Client: A phenylalanine on one of the target's helices offers its ring to the binder, with nonpolar neighbours nearby and charged residues farther along the site. The target is a response regulatory domain-containing protein, and the binder is a 76-residue helical minibinder.

Target sequence: MTESLEPIHILLVEDDPGDVLMTQEAFEHHKIRNTLSVVSDGEQALQFLRREAPFEDAERPGLILLDLNLPRKDGREVLSEVKASPELRTIPVVVLTTSEAEEDILRSYDLHANAYVTKPVDFDRFIDVVRQIDNFFVTVVKLPR

Starting binder: HLSDEELEQILRESFQRQLEEDVRRYRAAAARGDRSEMRFVLQILEIDVLVMDALAGLPVMRESRARTAAALKALQ

Computed backbone of the complex, before any changes:
């Protein structure tokens, strides 16, 4: 494996600039060093994941943060496409919700998300997810082959 | 200075300690009736299994995946 020793790359799919800023500020506040790439809709998310123009040089993310409250239903399409792809399905997808009530509703749809995190009150949980994923990748780099 | 076997054993113990902490976190949440926290810990364990599957070329990951999956099943 010739991958960098840097933390995993995180892809945020979010169209609300205030929520993007809040997420970026939470990373800074918690001293999270992960690279955060932001796309504003599902088409851009899929282009990013497939390294299609203009994202030919994109780093494969180790985590996707997905807000399903986009203007269209393309957030569910992103989730479905990721889980259907053998190359992408190993990337954890965390759905961002606005409340525990919304989380319960979304779970009833069986969307196959790996986790749900409520914005912005649950940033400690978000940090836990990032740290867990990073710990596996850092550990793998240190193991003998 | 550590042998490959010694390094793998340290990592195996680290993964096991992490799993035990997650199980304690789940049980503490259950004791106080915190269903949201219980559900979140299960999601963390599911993510752990997913990532370990992606890294299953390594023996320690296969071992840790098996233990994590068993714990996940036992808690449900």
């Amino acid at each position: 494996m010739t991958e960098s020793l840097e933390p995993i790359h995180i892809l945020l799919v979010e169209d609300d600039p205030g929520d993007v800023l809040m997420t970026q500020e939470a990373f800074e506040h918690h001293k999270i060093r992960n690279t955060l790439s932001v796309v504003s809709d599902g088409e851009q998310a899929l282009q990013f994941l497939r390294r299609e123009a203009p994202f030919e040089d994109a780093e494969r993310p180790g985590l996707i943060l997905l807000d399903l409250n986009l203007p269209r239903k393309d957030g569910r399409e992103v989730l479905s496409e990721v889980k259907a792809s053998p190359e992408l399905r190993t990337i954890p997808v965390v759905v961002l919700t606005t409340s525990e009530a919304e989380e319960d509703i979304l779970r009833s749809y069986d969307l196959h998300a790996n986790a749900y995190v409520t914005k912005p009150v649950d940033f400690d949980r978000f940090i836990d997810v990032v740290r867990q994923i990073d710990n596996f990748f850092v550990t793998v780099v240190k193991l003998p082959r | 200075h550590l042998s490959d076997e010694e390094l793998e054993q340290i990592l195996r113990e680290s993964f096991q300690r992490q799993l035990e902490e997650d199980v304690r976190r789940y049980r503490a949440a259950a004791a106080r009736g915190d269903r949201s926290e219980m559900r979140f810990v299960l999601q963390i364990l599911e993510i752990d299994v997913l990532v370990m599957d992606a890294l299953a070329g390594l023996p320690v990951m296969r071992e840790s995946r098996a233990r994590t999956a068993a714990a996940l099943k036992a808690l449900q």

Consultant: That ring is the target's Phe136. Every mutation is in the binder, and every residue we number above 76 belongs to the target. The structures and binding effects are computed rather than measured, so they may be mistaken. Each variant is compared with the parent sequence, the best design so far.

Client: Take p.Leu7Phe with p.Phe40Asp. Leu7 rests on Pro144, and Phe40 lies against Arg125, Asp128 and Val129.

Consultant: This variant is predicted to bind far more weakly, with no reliable pose. Swapping a ring for a negative charge beside Asp128 is a plausible cause, though neither mutation is isolated.

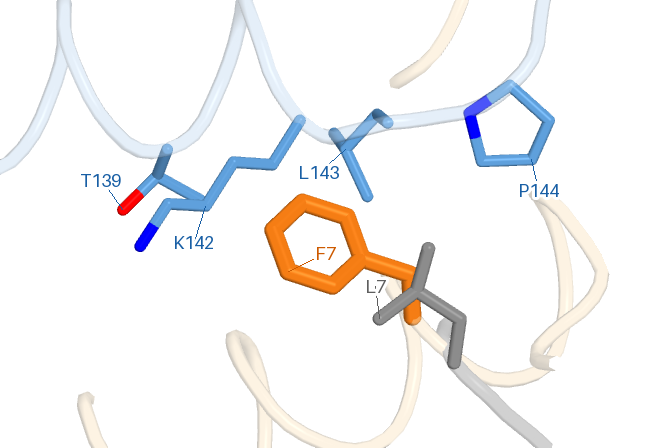
Binder p.Leu7Phe, overlaid on the parent's pose, with the old side chain gray, the new one orange and target residues, including Leu143 and Pro144, blue. These views use one predicted model apiece and draw its polar contacts as dashes; a bond that most other predictions lack is treated as absent in the text.

Client: What about p.Leu11Val, p.Ser36Glu and p.Glu46Tyr? Leu11 touches Thr139 and Leu143, Ser36 hydrogen-bonds to Arg125, and Glu46 grazes Asn114.

Consultant: It ranks far worse. No convincing complex emerges, so the contacts cannot single out a cause.

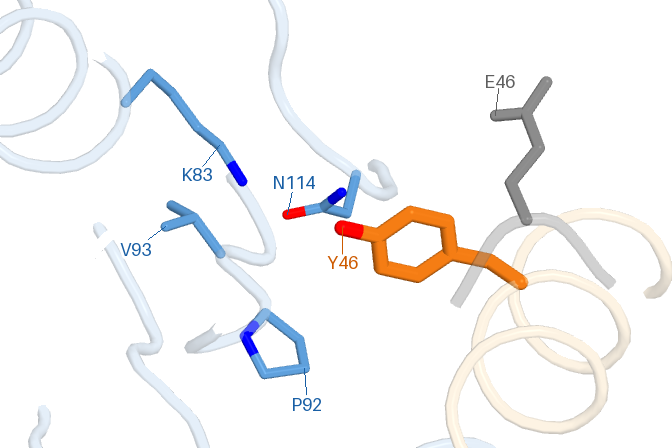
Binder p.Glu46Tyr, overlaid on the parent's pose, near target Lys83 and Asn114.

Client: And p.Phe40Arg with p.Val51Leu? Phe40 covers Arg125, Asp128 and Val129, while Val51, farther along the second helix, meets Phe136.

Consultant: That is a far poorer predicted binder, and its placement is uncertain. Arginine may be repelled by Arg125, or leucine may crowd Phe136.

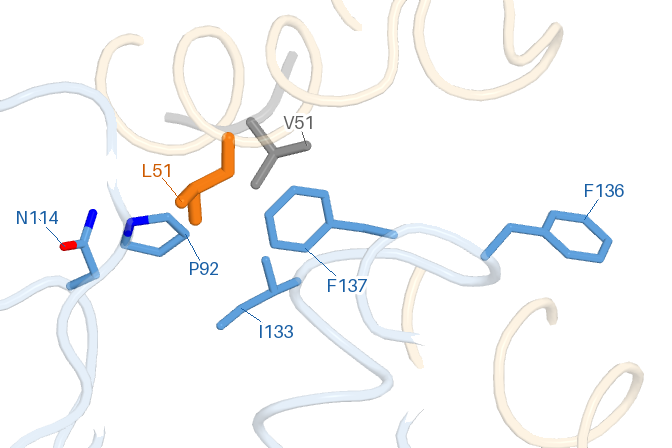
Binder p.Val51Leu near target Pro92, Ile133 and Phe136.

Client: Suppose that same Phe40 takes p.Phe40Ile, alongside p.Leu50Arg. Leu50 sits on the loop residues Thr90 and Pro92.

Consultant: The predicted effect is strongly negative, leaving no trustworthy pose. Isoleucine may not reproduce the ring's broad surface, but the new charge at position 50 could also contribute.

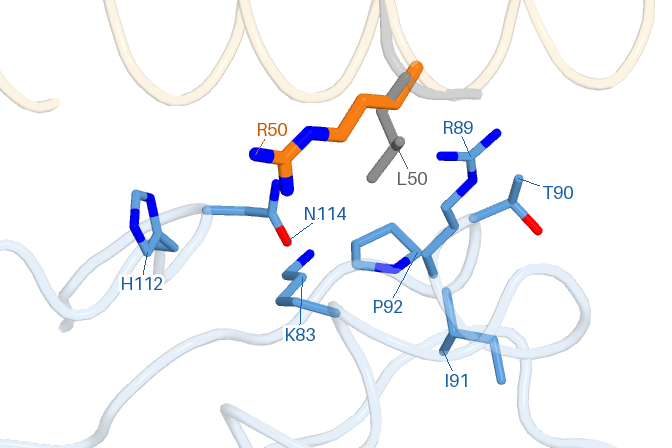
Binder p.Leu50Arg, overlaid on the parent's pose, near target Thr90 and Pro92.

Client: How do p.Glu8Lys and p.Glu37Leu fare? Glu8 hardly reaches Leu143, and Glu37 forms a salt bridge with Arg125.

Consultant: Together they rank far worse, with no settled binding mode. Leucine cannot keep the salt bridge, which is a likely cost, although the charge reversal at position 8 may matter too.

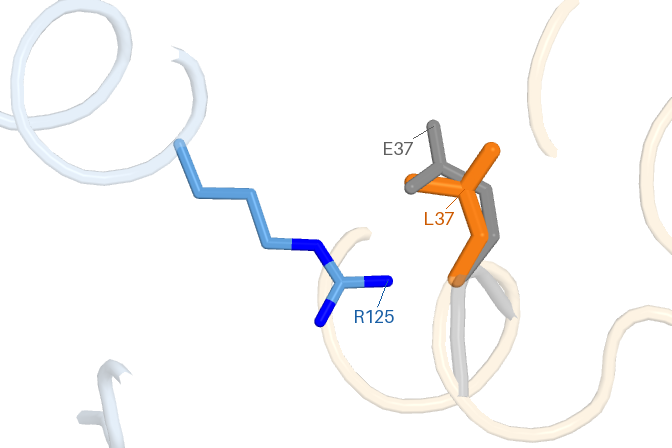
Binder p.Glu37Leu, overlaid on the parent's pose, near target Arg125.

Client: Consider p.Ser36Asn and p.Gln43Leu. Ser36 hydrogen-bonds to Arg125, while Gln43 touches Ala115 and hydrogen-bonds to the backbone of Tyr116.

Consultant: The pair is predicted to bind much more weakly, and the geometry is unresolved. Leucine's side chain cannot hydrogen-bond, so the target's strand may lose a partner. Asparagine's share is unknown.

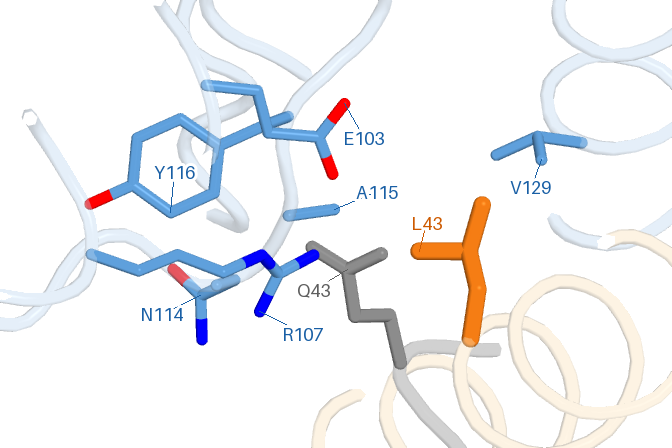
Binder p.Gln43Leu near target Ala115 and Tyr116.

Client: What of p.Ile44Leu, p.Leu50His and p.Leu55Tyr? Ile44 brushes Gln132, Leu50 covers Thr90 and Pro92, and Leu55 meets Val140.

Consultant: The ranking is about the same, so the parent sequence stays. Leu44 reaches Val129 and Gln132, and Tyr55 touches Phe136 and Val140. His50 keeps the loop contacts and hydrogen-bonds to Asn114 and the backbones of Arg89 and Thr90. However, Ile47 loses Pro92, and Asp48 and Met52 lose Phe136, so gains and losses may cancel.

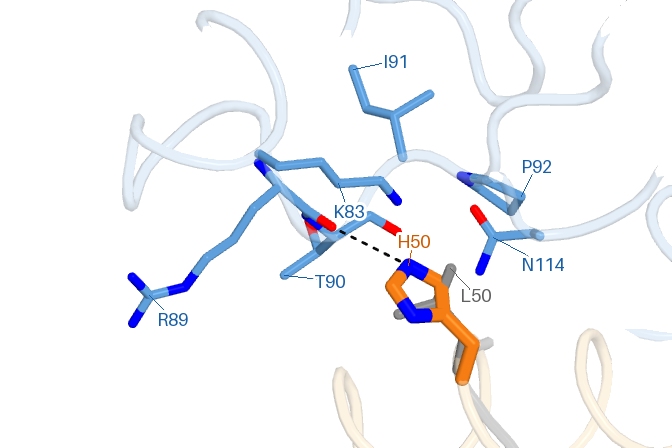
Binder p.Leu50His near target Arg89, Thr90, Pro92 and Asn114.

Client: And p.Asp4Arg with p.Ala66Arg? Asp4 touches Pro144, while Ala66, in the third helix, has no lasting target contact.

Consultant: The predicted effect is neutral, and neither is kept. Arg4 hydrogen-bonds to the backbone of Pro144, and Arg66 finds no steady partner. Ile44 gains Val129 and Val51 gains Phe137, apparently without net benefit.

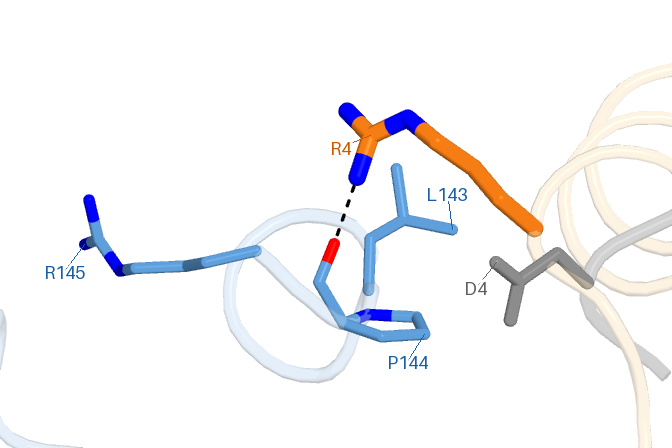
Binder p.Asp4Arg near target Leu143, Pro144 and Arg145.

Client: What does p.Ile44Leu do alone, given that Ile44 only skims Gln132?

Consultant: It is predicted to bind more tightly and becomes the parent sequence. Leu44 packs against Val129 and Val51 reaches Phe137, though Leu58 loses Val140. Moving the side chain's branch farther from the backbone probably helps it reach the nonpolar Val129.

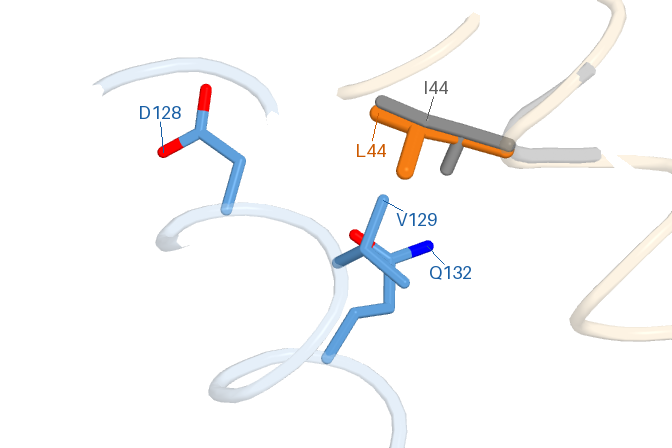
Binder p.Ile44Leu near target Asp128, Val129 and Gln132.

Client: Take p.Leu7Arg, p.Phe40His and p.Ile47Leu. Leu7 touches Leu143 and Pro144, Phe40 still covers Arg125, Asp128 and Val129, and Ile47 nestles among Pro92, Asn114, Val129 and Ile133.

Consultant: This variant ranks far worse and cannot be placed reliably. Two nonpolar contacts turn polar and a third changes shape, and any of these could be responsible.

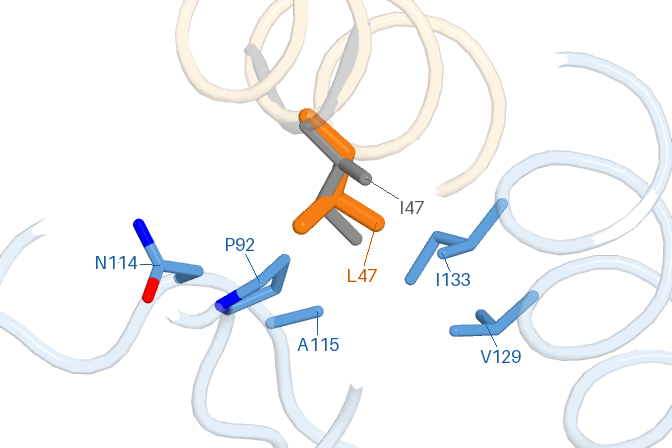
Binder p.Ile47Leu near target Pro92, Asn114, Val129 and Ile133.

Client: How about p.Ser36Ala, p.Phe40Arg and p.Leu50Ala? Ser36 bonds to Arg125, Phe40 lies over the patch around Val129, and Leu50 meets Thr90 and Pro92.

Consultant: They make a much poorer predicted binder, without a dependable pose. Removing a hydroxyl, a ring and some loop packing together probably leaves too little support.

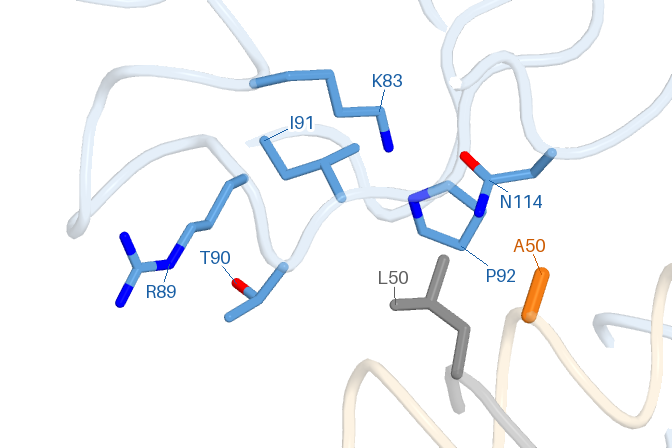
Binder p.Leu50Ala near target Thr90 and Pro92.

Client: What follows from p.Glu37Ile and p.Arg39Lys? Glu37 pairs with Arg125. Arg39 forms salt bridges with Glu103 and Asp104 and lies against the similarly charged Arg107.

Consultant: The predicted effect is strongly negative, and no clear pose remains. As with Leu37, the lost salt bridge is a suspect. Lysine keeps its charge but may not span two acids as arginine does.

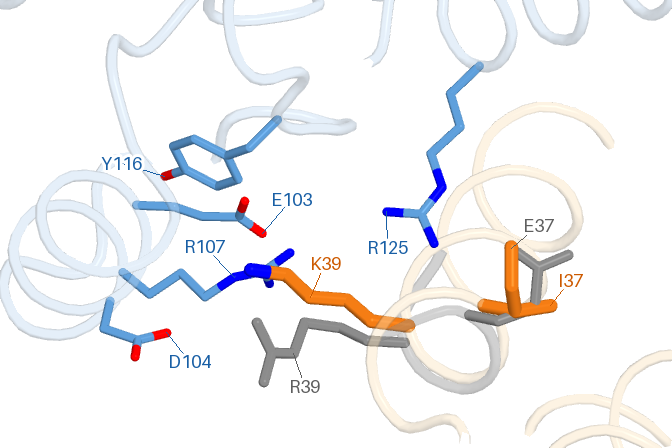
Binder p.Glu37Ile and p.Arg39Lys, overlaid on the parent's pose, near target Glu103, Asp104 and Arg125.

Client: And p.Met52Ile? Met52 leans on Phe136.

Consultant: That ranks worse. Ile52 has no steady target contact, and Phe15 loses Thr139. The shorter, branched side chain probably lacks methionine's reach toward the ring.

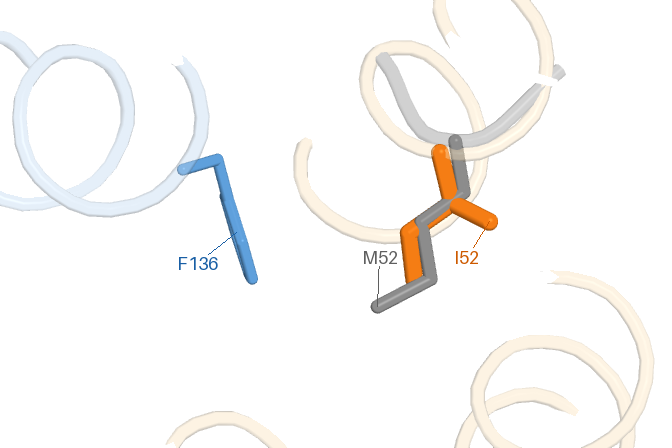
Binder p.Met52Ile near target Phe136.

Client: Consider p.Leu7Phe, p.Leu11Ala and p.Leu55Gln. Leu7 contacts Leu143 and Pro144, Leu11 contacts Thr139 and Leu143, and Leu55 contacts Val140.

Consultant: This is a better predicted binder, so all three carry forward. Phe7 rests on Leu143, Ala11 just brushes Thr139, Gln55 meets Phe136 and Val140, and Ser14 gains a hydrogen bond to Asn135. The first helix may settle differently, but no single mutation can take the credit. Tolerance of Phe7 here points toward Asp40 as the first variant's problem.

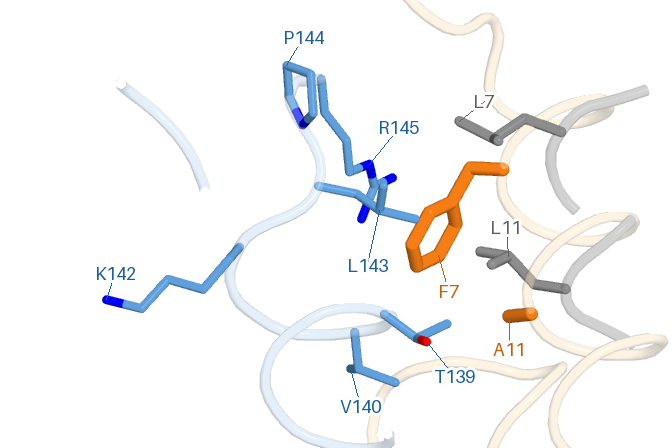
Binder p.Leu7Phe and p.Leu11Ala near target Thr139, Leu143 and Pro144.

Client: What about p.Leu44Met with p.Met61Val? Leu44 now touches Val129 and Gln132, and Met61, in the third helix, touches Phe136 and Val140.

Consultant: The predicted effect is positive, and both join the parent sequence. Met44 lies along Asp128 and Gln132, its backbone hydrogen-bonding to the latter, while Val61 scarcely reaches Val140. Leu2 gains packing and a backbone hydrogen bond with Pro144, and Ile10 meets Leu143. Ser14 loses Asn135, and Gln18 and Asp22 lose Gln132. Flexible methionine may fit the target's helix better, though the two effects are not separated.

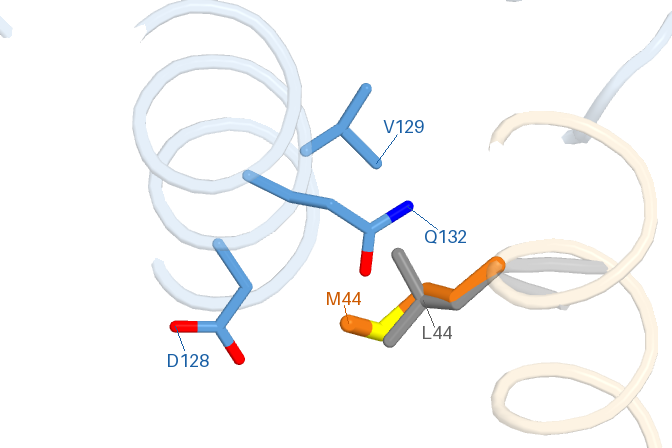
Binder p.Leu44Met near target Asp128, Val129 and Gln132.

Client: And p.Phe7Gln? Phe7 currently lies against Leu143 and Arg145.

Consultant: It is predicted to bind more tightly and is kept. Gln7, Asp4 and Glu8 all meet Pro144, and Ala11 reaches Leu143, while Leu2 and Ile10 lose their new contacts. A slimmer, polar side chain may let the target's tail lie more comfortably along the first helix.

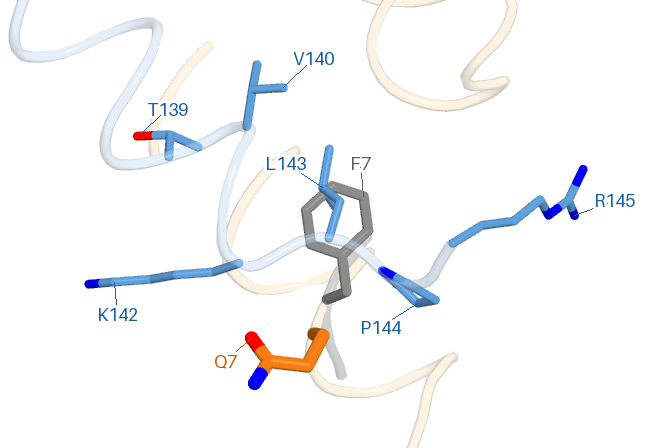
Binder p.Phe7Gln near target Leu143, Pro144 and Arg145.

Client: How does p.Glu8Asp compare, with Glu8 resting on Pro144?

Consultant: Predicted binding is essentially unchanged, so Glu8 stays. The shorter Asp8 only grazes Leu143 and Pro144, suggesting that this packing contributes little.

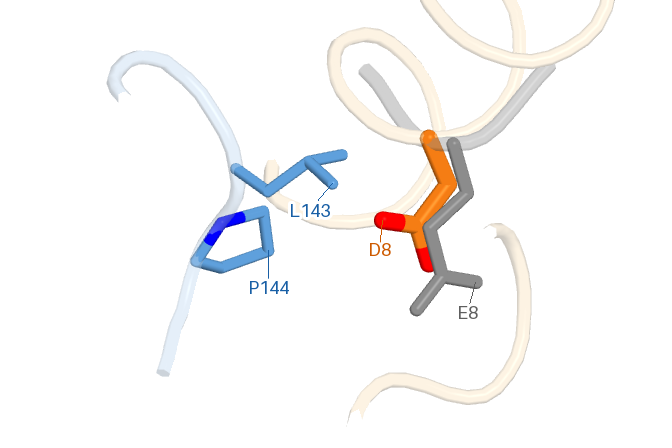
Binder p.Glu8Asp near target Leu143 and Pro144.

Client: What does p.Phe40Arg do alone? Phe40 now packs against Arg125 and Val129.

Consultant: The variant ranks far worse, with no credible pose. This mutation is therefore damaging by itself, probably because it removes aromatic packing and puts a positive charge beside Arg125.

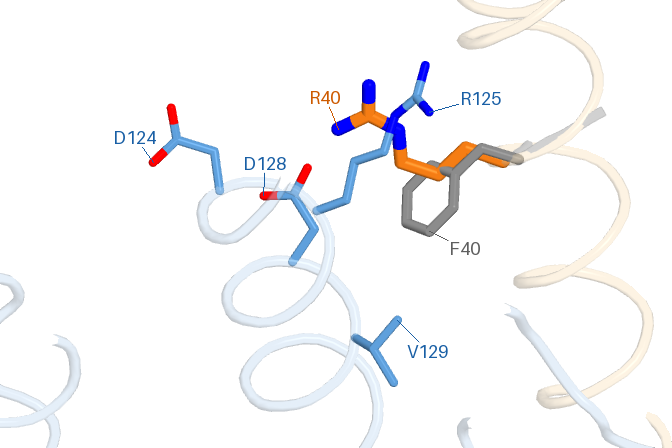
Binder p.Phe40Arg, overlaid on the parent's pose, near target Arg125 and Val129.

Client: And p.Gln43Ile? Gln43 touches Ala115 and hydrogen-bonds to the backbone of Tyr116.

Consultant: It is predicted to bind more weakly. Ile43 keeps Ala115 but loses the hydrogen bond, and Arg39 loses Asp104 and Arg107. Along with the Leu43 variant, this suggests that the strand prefers a polar partner.

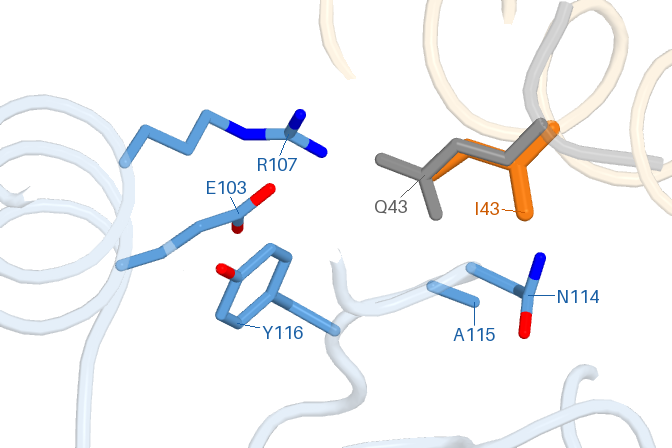
Binder p.Gln43Ile near target Arg107, Ala115 and Tyr116.

Client: Which design is best overall?

Consultant: The one carrying p.Leu7Gln, p.Leu11Ala, p.Ile44Met, p.Leu55Gln and p.Met61Val relative to the start. It ranks far better than the starting binder, with a confidently predicted interface.

Final binder: HLSDEEQEQIARESFQRQLEEDVRRYRAAAARGDRSEMRFVLQMLEIDVLVMDAQAGLPVVRESRARTAAALKALQ

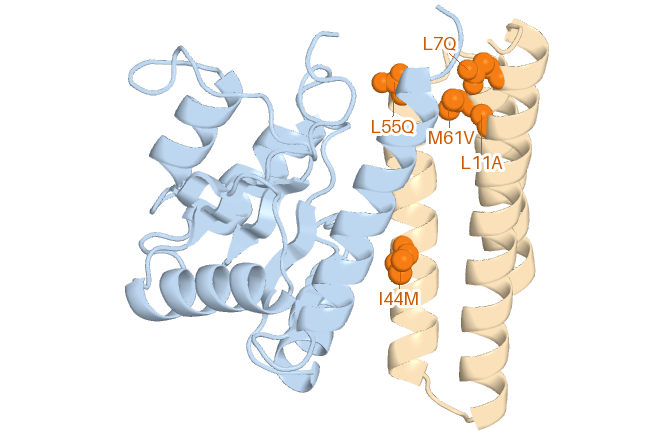
The final complex, with the target pale blue, the binder pale orange and side chains that differ from the start as orange spheres.

Client: So what does this target want from a binder?

Consultant: The predictions favor an interface carried by the second helix. Single mutations support aromatic Phe40 against Arg125 and Val129, the amide of Gln43 at the backbone of Tyr116, and long, flexible Met52 on Phe136. Position 44 favors leucine over isoleucine, and methionine does well alongside Val61.

Evidence from combined mutations is less direct, but favors keeping acidic Glu37 and small, polar Ser36 by Arg125, Arg39 by Glu103 and Asp104, and nonpolar Ile47 and Leu50 around Pro92. Toward the target's tail, the predictions favor glutamine over phenylalanine at position 7 and accommodate Ala11 and Gln55. They argue against replacing Phe40, putting isoleucine at 52, or trading the polar contacts at 37 and 43 for hydrophobic side chains.